A nanobody against an addiction module antidote protein

The surface this nanobody covers lies mainly near the N-terminus of an addiction module antidote protein from an Oligoflexia bacterium, where a short tail leads into helices bearing tyrosines, leucines and alanines. Every structure and every effect on binding described here is computed, not measured.

Target sequence: MPAKDYDAYLTKALQDAELAAAYLTAAMKNGNESFLVALRNVTVARGGIGKLAKKTKLGRQATYKMLSKRGNPTIATLSKVLKKLGLGLACEPLSASKRKLSA

Starting nanobody: QVQLVESGGGLVQAGDSLRLSCAASGRTGDLFEMGWFRQAPGKERERVASIFLVANFKDYADSVKGRFTISRDNAKRTLYLQMNTLKPEDTAVYYCAAMDVLGGFYWGQGTQVTVSS

Modelled complex:
């Protein structure tokens, strides 16, 4: 049961680009559906679906479909979207989680 | 499957301090955020303080800014709330919460904080 002021707090927090990047990265480790949910939340926080559609020139319907739970954007499209949100794609080694046990 | 257990509540006088703890166990790897919420009698549960687990970002409700500090132990699965300069209006059941990336919330059972004037 979320508190009623939580959504407003999350929207404000995700305007910070470093926090948005960390949030999206954590979501991607959990899977594609989690990532697209997180990307929608970041998009809402950073200007909304309509503003994103204008910046990327993808059209409103295409942008909405891409951000749905079952969206499947190409890497090119995803990179364009993230760039307009002030973000980029990066890779990290899969073995990074083993170092948490030594901390 | 995350279990949260709060401790550290009690009865204190206005102006006193308390430190709340929350021990987390289970599948904590998917969590992105933890926080403290409180519910006074007859009121809705409200957010008190939040911390992102993957970044050093903290946020507080206006009513507790400057008085409360959220923190966590990097090596341990423990969340803290340091409550200074307590007021009678801080009286509530305090809940530890954790949020996963799919929008799931996990709640502790709560710990009572009572501040007498």
């Amino acid at each position: 049961m979320p508190a009623k002021d939580y959504d407003a707090y999350l929207t404000k927090a995700l305007q910070d680009a470093e926090l948005a990047a960390a949030y999206l990265t954590a979501a991607m480790k959990n899977g594609n559906e989690s990532f697209l949910v997180a990307l929608r939340n970041v998009t809402v926080a950073r200007g909304g679906i309509g503003k994103l559609a204008k910046k990327t020139k993808l059209g409103r319907q295409a942008t909405y479909k891409m951000l749905s739970k079952r969206g499947n954007p190409t890497i090119a499209t995803l990179s364009k979207v993230l760039k307009k949100l002030g973000l980029g794609l990066a890779c990290e080694p899969l073995s990074a989680s083993k170092r948490k046990l030594s901390a | 499957q995350v279990q949260l257990v709060e401790s550290g509540g009690g009865l204190v006088q206005a102006g006193d301090s308390l430190r709340l703890s929350c021990a987390a166990s289970g599948r904590t790897g998917d969590l992105f955020e933890m926080g403290w919420f409180r519910q006074a009698p007859g009121k809705e549960r409200e957010r008190v303080a939040s911390i992102f687990l993957v970044a050093n970002f903290k946020d507080y409700a206006d009513s507790v800014k400057g008085r409360f500090t959220i923190s966590r132990d990097n090596a341990k699965r423990t969340l803290y709330l340091q409550m200074n300069t307590l007021k009678p209006e801080d009286t509530a059941v305090y809940y530890c919460a954790a949020m996963d990336v799919l929008g799931g919330f996990y709640w502790g059972q709560g710990t009572q904080v009572t501040v007498s004037s």

Residues are numbered sequentially along each chain, not by an antibody scheme. All substitutions are in the binder, and each design is compared with its parent, the best design so far.

True or false: Glu33Asn weakens predicted binding. False; it barely shifts, and the parent stays. In CDR1, asparagine hydrogen-bonds to and packs against target Tyr6 and Tyr9 just as glutamate does, suggesting that these contacts need no negative charge.

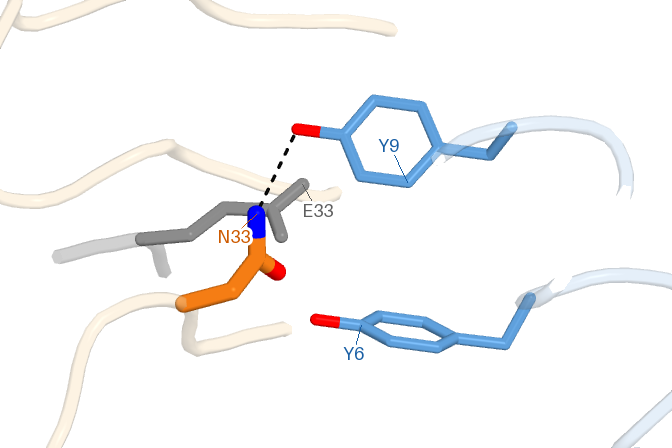
Glu33Asn beside target Tyr6 and Tyr9, with the old side chain gray, the new one orange and target residues blue. The close-ups each come from a single predicted structure, whose polar contacts are dashed; a bond that most other predictions lack is treated as absent in the text.

True or false: with Asp30Ser + Phe105Glu, the binder is expected to bind less well than the parent. True, and the model cannot place it reliably. In the parent, CDR1 Asp30 grazes target Asn30, while CDR3 Phe105 lies against target Pro2 and Tyr6. Glutamate is a poor substitute for that ring, but either change could be responsible.

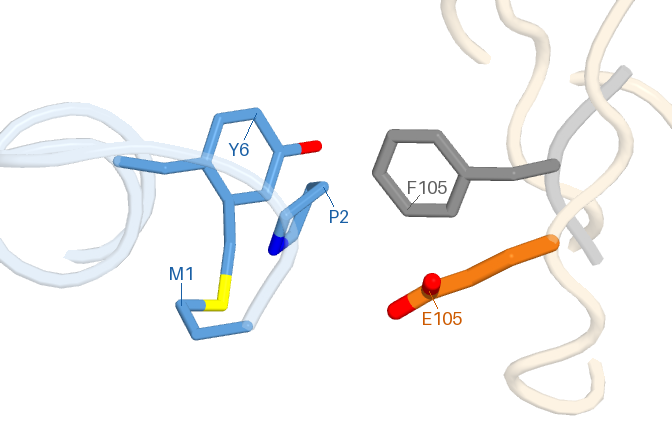
Phe105Glu with target Met1, Pro2 and Tyr6.

How does Leu31Glu + Met34Leu compare with the parent in predicted affinity? It outperforms it and becomes the new parent. Neither CDR1 position holds a steady contact before or after, so the effect may be indirect. Binder Ser50 trades packing for a hydrogen bond with target Tyr9, Val101 gains target Tyr23 and Ala38, and Phe52 loses target Tyr9 and Ala13.

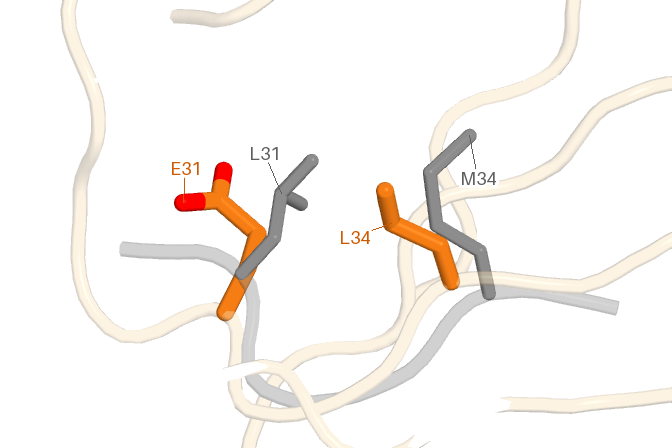
Leu31Glu + Met34Leu, with no target residue close enough to draw.

Is Asp59Ser + Phe105Asp a stronger binder than the parent? No, it is predicted to be weaker. CDR2 position 59 still packs against target Tyr9, but Asp105 gives up the ring's contact with target Tyr6 and only brushes target Pro2. The binder shifts, plausibly because a small charged group cannot replace aromatic packing.

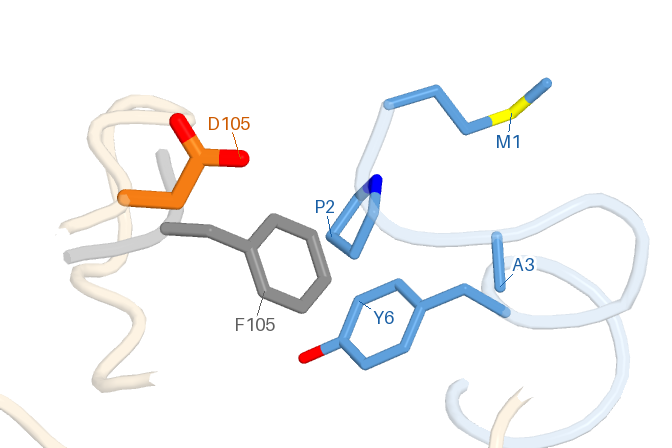
Phe105Asp with target Met1, Pro2, Ala3 and Tyr6.

Is Ala55Val a weaker or stronger partner for the target? Neither, in the model. Alanine in CDR2 just skims target Leu19 and Ala22; valine rests against Ala22, to no evident benefit.

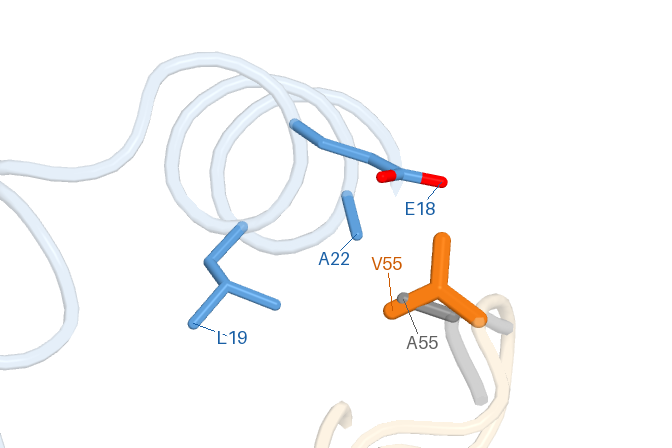
Ala55Val with target Glu18, Leu19 and Ala22.

Does Ala55Leu raise predicted binding? It doesn't; binding is flat. The longer leucine reaches target Glu18, Leu19 and Ala22, so this spot seems to accept bulk without rewarding it.

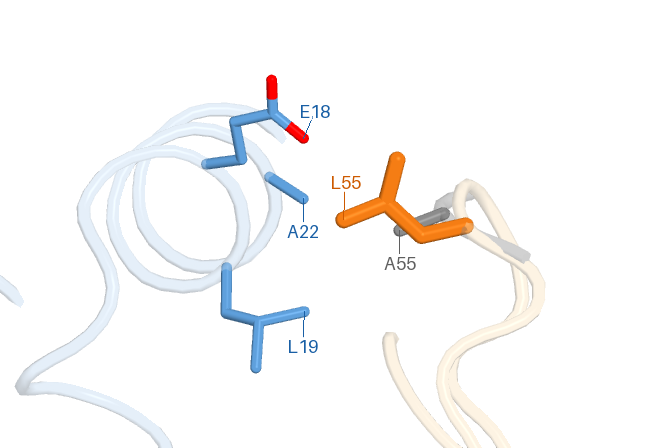
Ala55Leu with target Glu18, Leu19 and Ala22.

True or false: Glu33Gln + Phe52Val makes a weaker binder. True, far weaker by prediction, with no dependable placement. In the parent, Glu33 bonds to target Tyr6 and Tyr9, and CDR2 Phe52 packs against target Leu19. Since asparagine is tolerated at 33, suspicion falls on the lost ring, though glutamine is not tested alone.

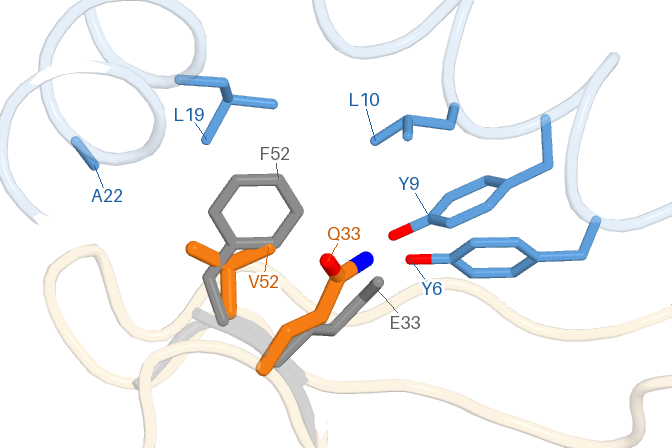
Glu33Gln + Phe52Val laid onto the parent's pose, with target Tyr6, Tyr9, Leu10, Leu19 and Ala22.

True or false: with Leu102Ala + Phe105Val, modelled binding falls below the parent's. True, far below, and the pose is uncertain. The parent's Leu102 covers target Ser34 and Val37, and its Phe105 meets target Tyr6. Shrinking both CDR3 side chains probably removes too much nonpolar surface.

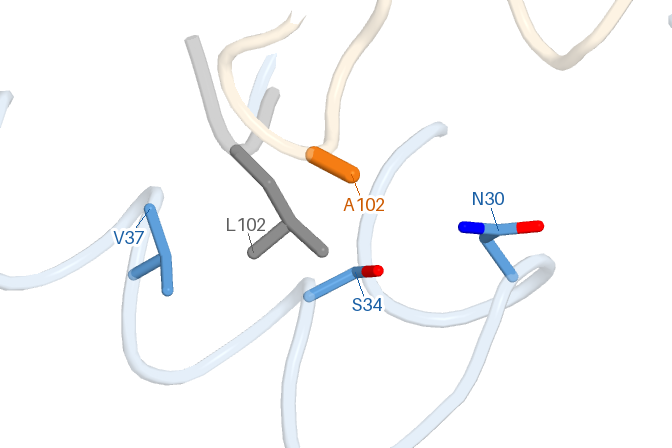
Leu102Ala with target Asn30, Ser34 and Val37.

How does Glu33Val + Phe105Val compare with the parent in computed affinity? It falls far short, again without a trustworthy pose. Valine can supply neither Glu33's hydrogen bonds to target Tyr6 and Tyr9 nor Phe105's broad face against Tyr6. Their shares of the loss cannot be separated.

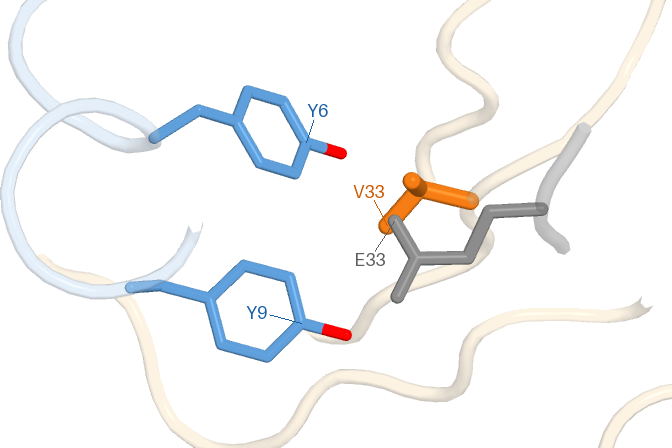
Glu33Val with target Tyr6 and Tyr9.

Is Gly103Asn predicted to bind more strongly than the parent? Yes, and it is carried forward. Neither glycine nor asparagine steadily touches the target, but binder Asp100 gains a hydrogen bond to target Asn30, Val101 reaches target Val37, and Phe52 regains target Ala13. Replacing a flexible glycine may settle CDR3 into a better shape.

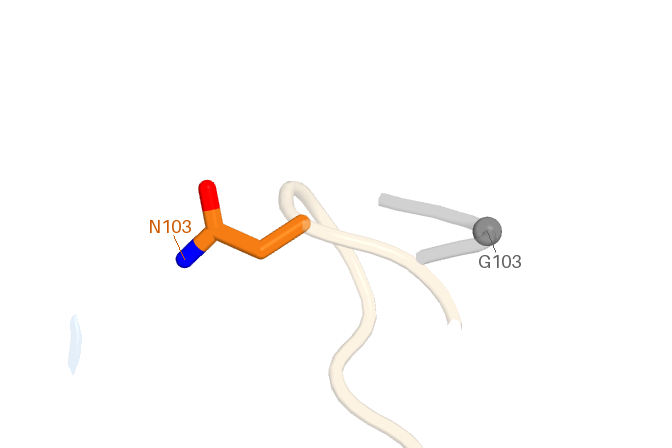
Gly103Asn, with the old binder laid onto the new pose and no target residue close enough to draw.

Is Phe57Arg + Lys58Thr a weaker or stronger partner? Much weaker, the model suggests. In CDR2, Arg57 keeps phenylalanine's packing against target Leu19 and adds salt bridges to target Asp16 and Glu18; position 58 has no steady contact either way. However, the binder moves and its Glu33 loses target Tyr6, which the new charge pairs apparently cannot offset.

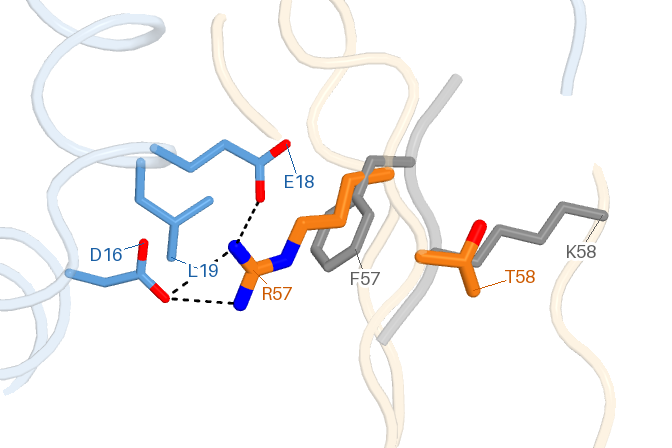
Phe57Arg + Lys58Thr near target Asp16, Glu18 and Leu19, with the old binder laid onto the new pose.

Does Asp30Ser + Phe57Ser raise predicted binding? It doesn't; it lowers it sharply. Ser30 still touches target Asn30, but the backbone hydrogen bond made there by Asp30 is gone. Ser57 exchanges packing against target Leu19 for a hydrogen bond to target Glu18. The pose shifts, and binder Glu33 loses its packing against target Tyr6 and Tyr9, a likely cost.

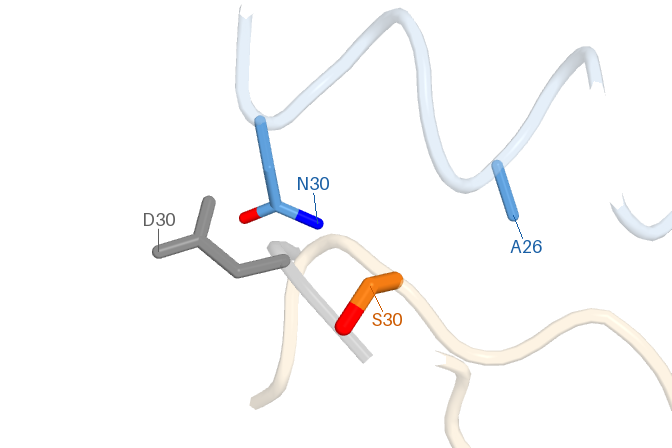
Asp30Ser with target Ala26 and Asn30.

True or false: Ala55Leu weakens predicted binding in the parent that now carries Asn103. False; it hardly changes. Leucine again extends alanine's glancing contact into packing against target Glu18, Leu19 and Ala22, while binder Phe52 loses target Ala13. Alanine stays.

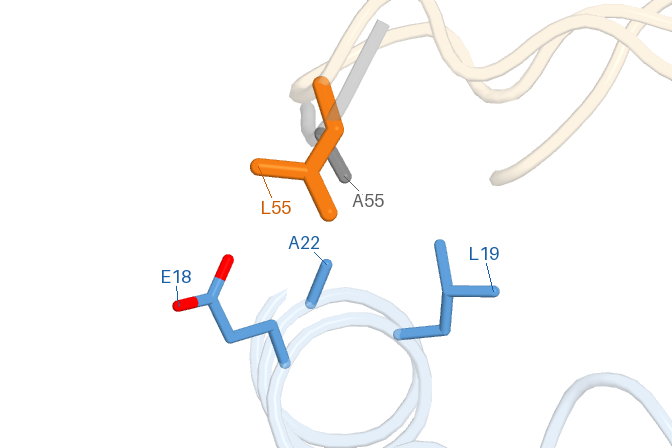
Ala55Leu beside target Glu18, Leu19 and Ala22.

True or false: with Phe57Arg + Val101Tyr, the binder is expected to bind less well. False; it is predicted to bind better and becomes the parent. Tyr101 in CDR3 keeps valine's packing against target Tyr23, Ala27 and Ala38, swaps Val37 for Ser34, and hydrogen-bonds to the backbone of Tyr23 and Ala27. Arg57 retains target Leu19, adds Ala13 and forms a salt bridge with Asp16. Both combine nonpolar surface with a polar tip, which may suit these patches. Neither is isolated, and arginine's earlier showing beside Thr58 suggests that context matters.

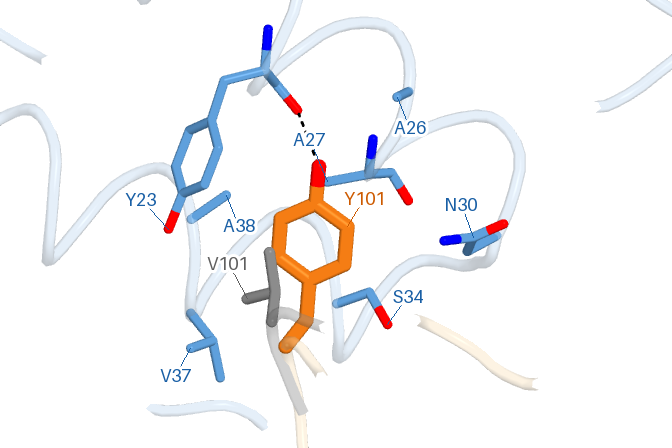
Val101Tyr with target Tyr23, Ala26, Ala27, Asn30, Ser34, Val37 and Ala38.

How does Leu53Pro + Leu102Ile compare with the parent in predicted affinity? It falls well short, by a large margin. Position 53 has no steady contact in either form, but proline could distort the CDR2 backbone next to Phe52. The binder shifts, Ile102 loses leucine's contacts with target Glu33 and Ser34, and the binder's own Glu33 loses its hydrogen bond to target Tyr6.

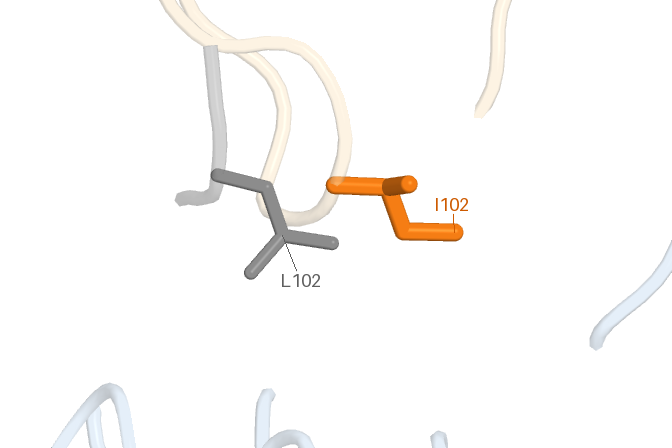
Leu102Ile, with the old binder laid onto the new pose and no target residue close enough to draw.

Is Asp30Ser alone a stronger binder than the parent? No, it is computed to be far weaker, with no reliable pose. Aspartate's modest packing against target Asn30 does not explain so large a loss; it may help shape CDR1. This substitution could also account for the earlier losses in designs containing it.

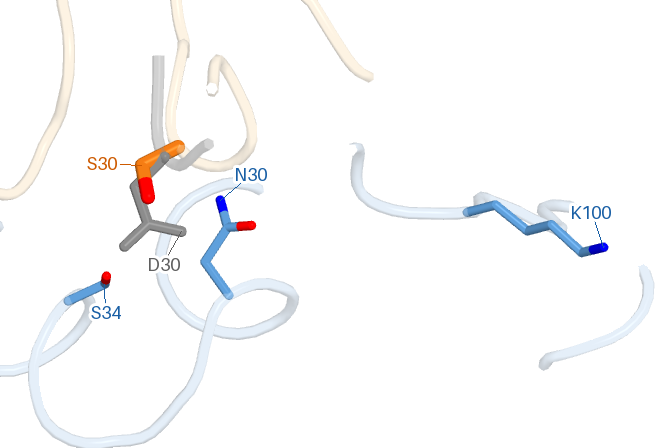
Asp30Ser with target Asn30, Ser34 and Lys100.

Is Leu34Asn + Phe52Gly a weaker or stronger partner? Far weaker, by prediction. Asn34 loses leucine's contact with target Ala103. Phe52 packs against target Leu10, Ala13 and Leu19, whereas glycine scarcely reaches Leu19. Emptying this nonpolar patch probably contributes to the shifted pose, in which binder Glu33 no longer bonds to target Tyr6.

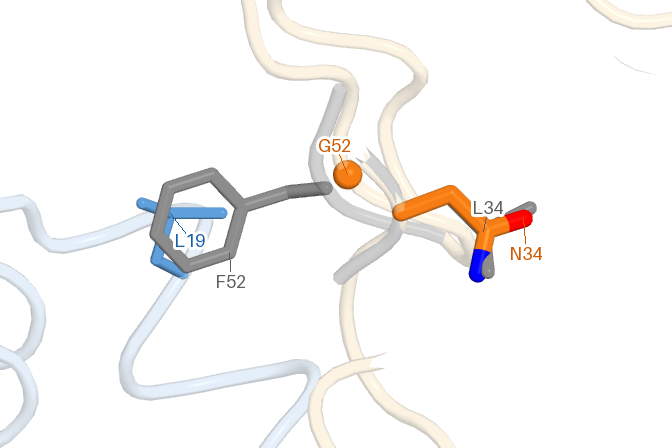
Leu34Asn + Phe52Gly near target Leu19, with the old binder laid onto the new pose.

Does Phe32Tyr + Arg57Val raise modelled binding? It doesn't; binding is about level, and the parent stays. Tyr32 in CDR1 keeps target Tyr23 and trades Leu10 for packing and a hydrogen bond with Tyr6. Val57 loses target Ala13 and the Asp16 salt bridge, and only grazes Leu19. The changes may cancel, or both may matter little.

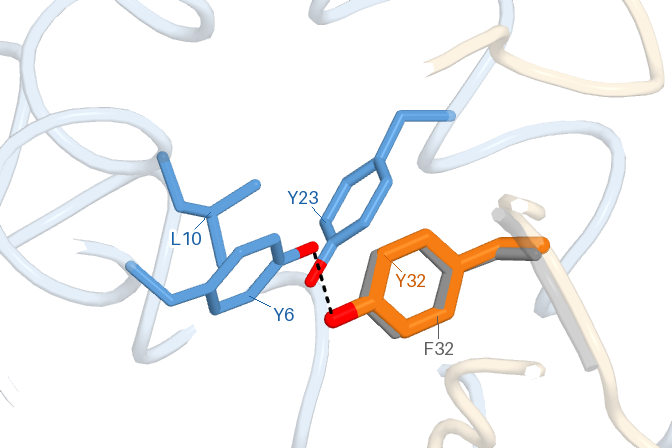
Phe32Tyr with target Tyr6, Leu10 and Tyr23.

True or false: Leu34Phe + Leu102Ile weakens predicted binding. False; it barely moves, and the parent is kept. Phe34 loses target Ala103, while Ile102 packs against target Glu33 and Ser34 as leucine does. Isoleucine's tolerance here points to proline as the likelier cause of the loss with Leu53Pro + Leu102Ile.

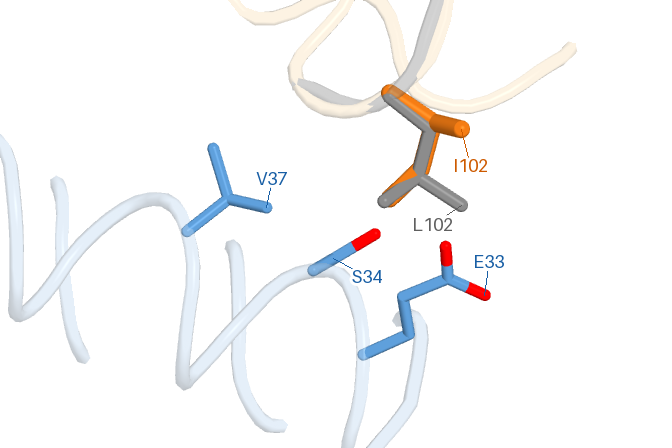
Leu102Ile with target Glu33, Ser34 and Val37.

The best design overall carries Leu31Glu + Met34Leu + Phe57Arg + Val101Tyr + Gly103Asn. It is predicted to bind far better than the starting nanobody, with moderate confidence in the modelled interface.

Final sequence: QVQLVESGGGLVQAGDSLRLSCAASGRTGDEFELGWFRQAPGKERERVASIFLVANRKDYADSVKGRFTISRDNAKRTLYLQMNTLKPEDTAVYYCAAMDYLNGFYWGQGTQVTVSS

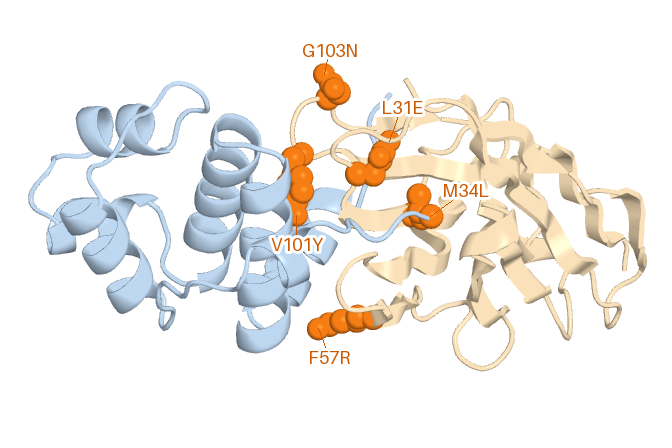
The final complex, with the target pale blue, the binder pale orange and side chains that differ from the start as orange spheres.

The predictions favor a binder that holds target Tyr6 and Tyr9 with a hydrogen-bonding side chain at 33, glutamate or asparagine, supported by Phe105 against Tyr6 and by Ser50 and Asp59 at Tyr9. They favor phenylalanine at 52 over target Leu10, Ala13 and Leu19, an aromatic at 32 against target Tyr23, and leucine or isoleucine at 102 beside target Ser34. Tyr101, reaching the target's helical backbone, is favored together with Arg57, although the salt bridge to target Asp16 may be dispensable. Asp30, Asn103 and the Glu31 and Leu34 pair are also preferred, apparently for indirect reasons.

The clearest thing to avoid is serine at 30. Smaller residues at 52 or 105, valine at 33, alanine at 102 and proline at 53 are also disfavored, though each is seen only in combination. Extra bulk at 55 brings no predicted gain, and new polar contacts do not appear to pay for a pose that loosens the hold on target Tyr6.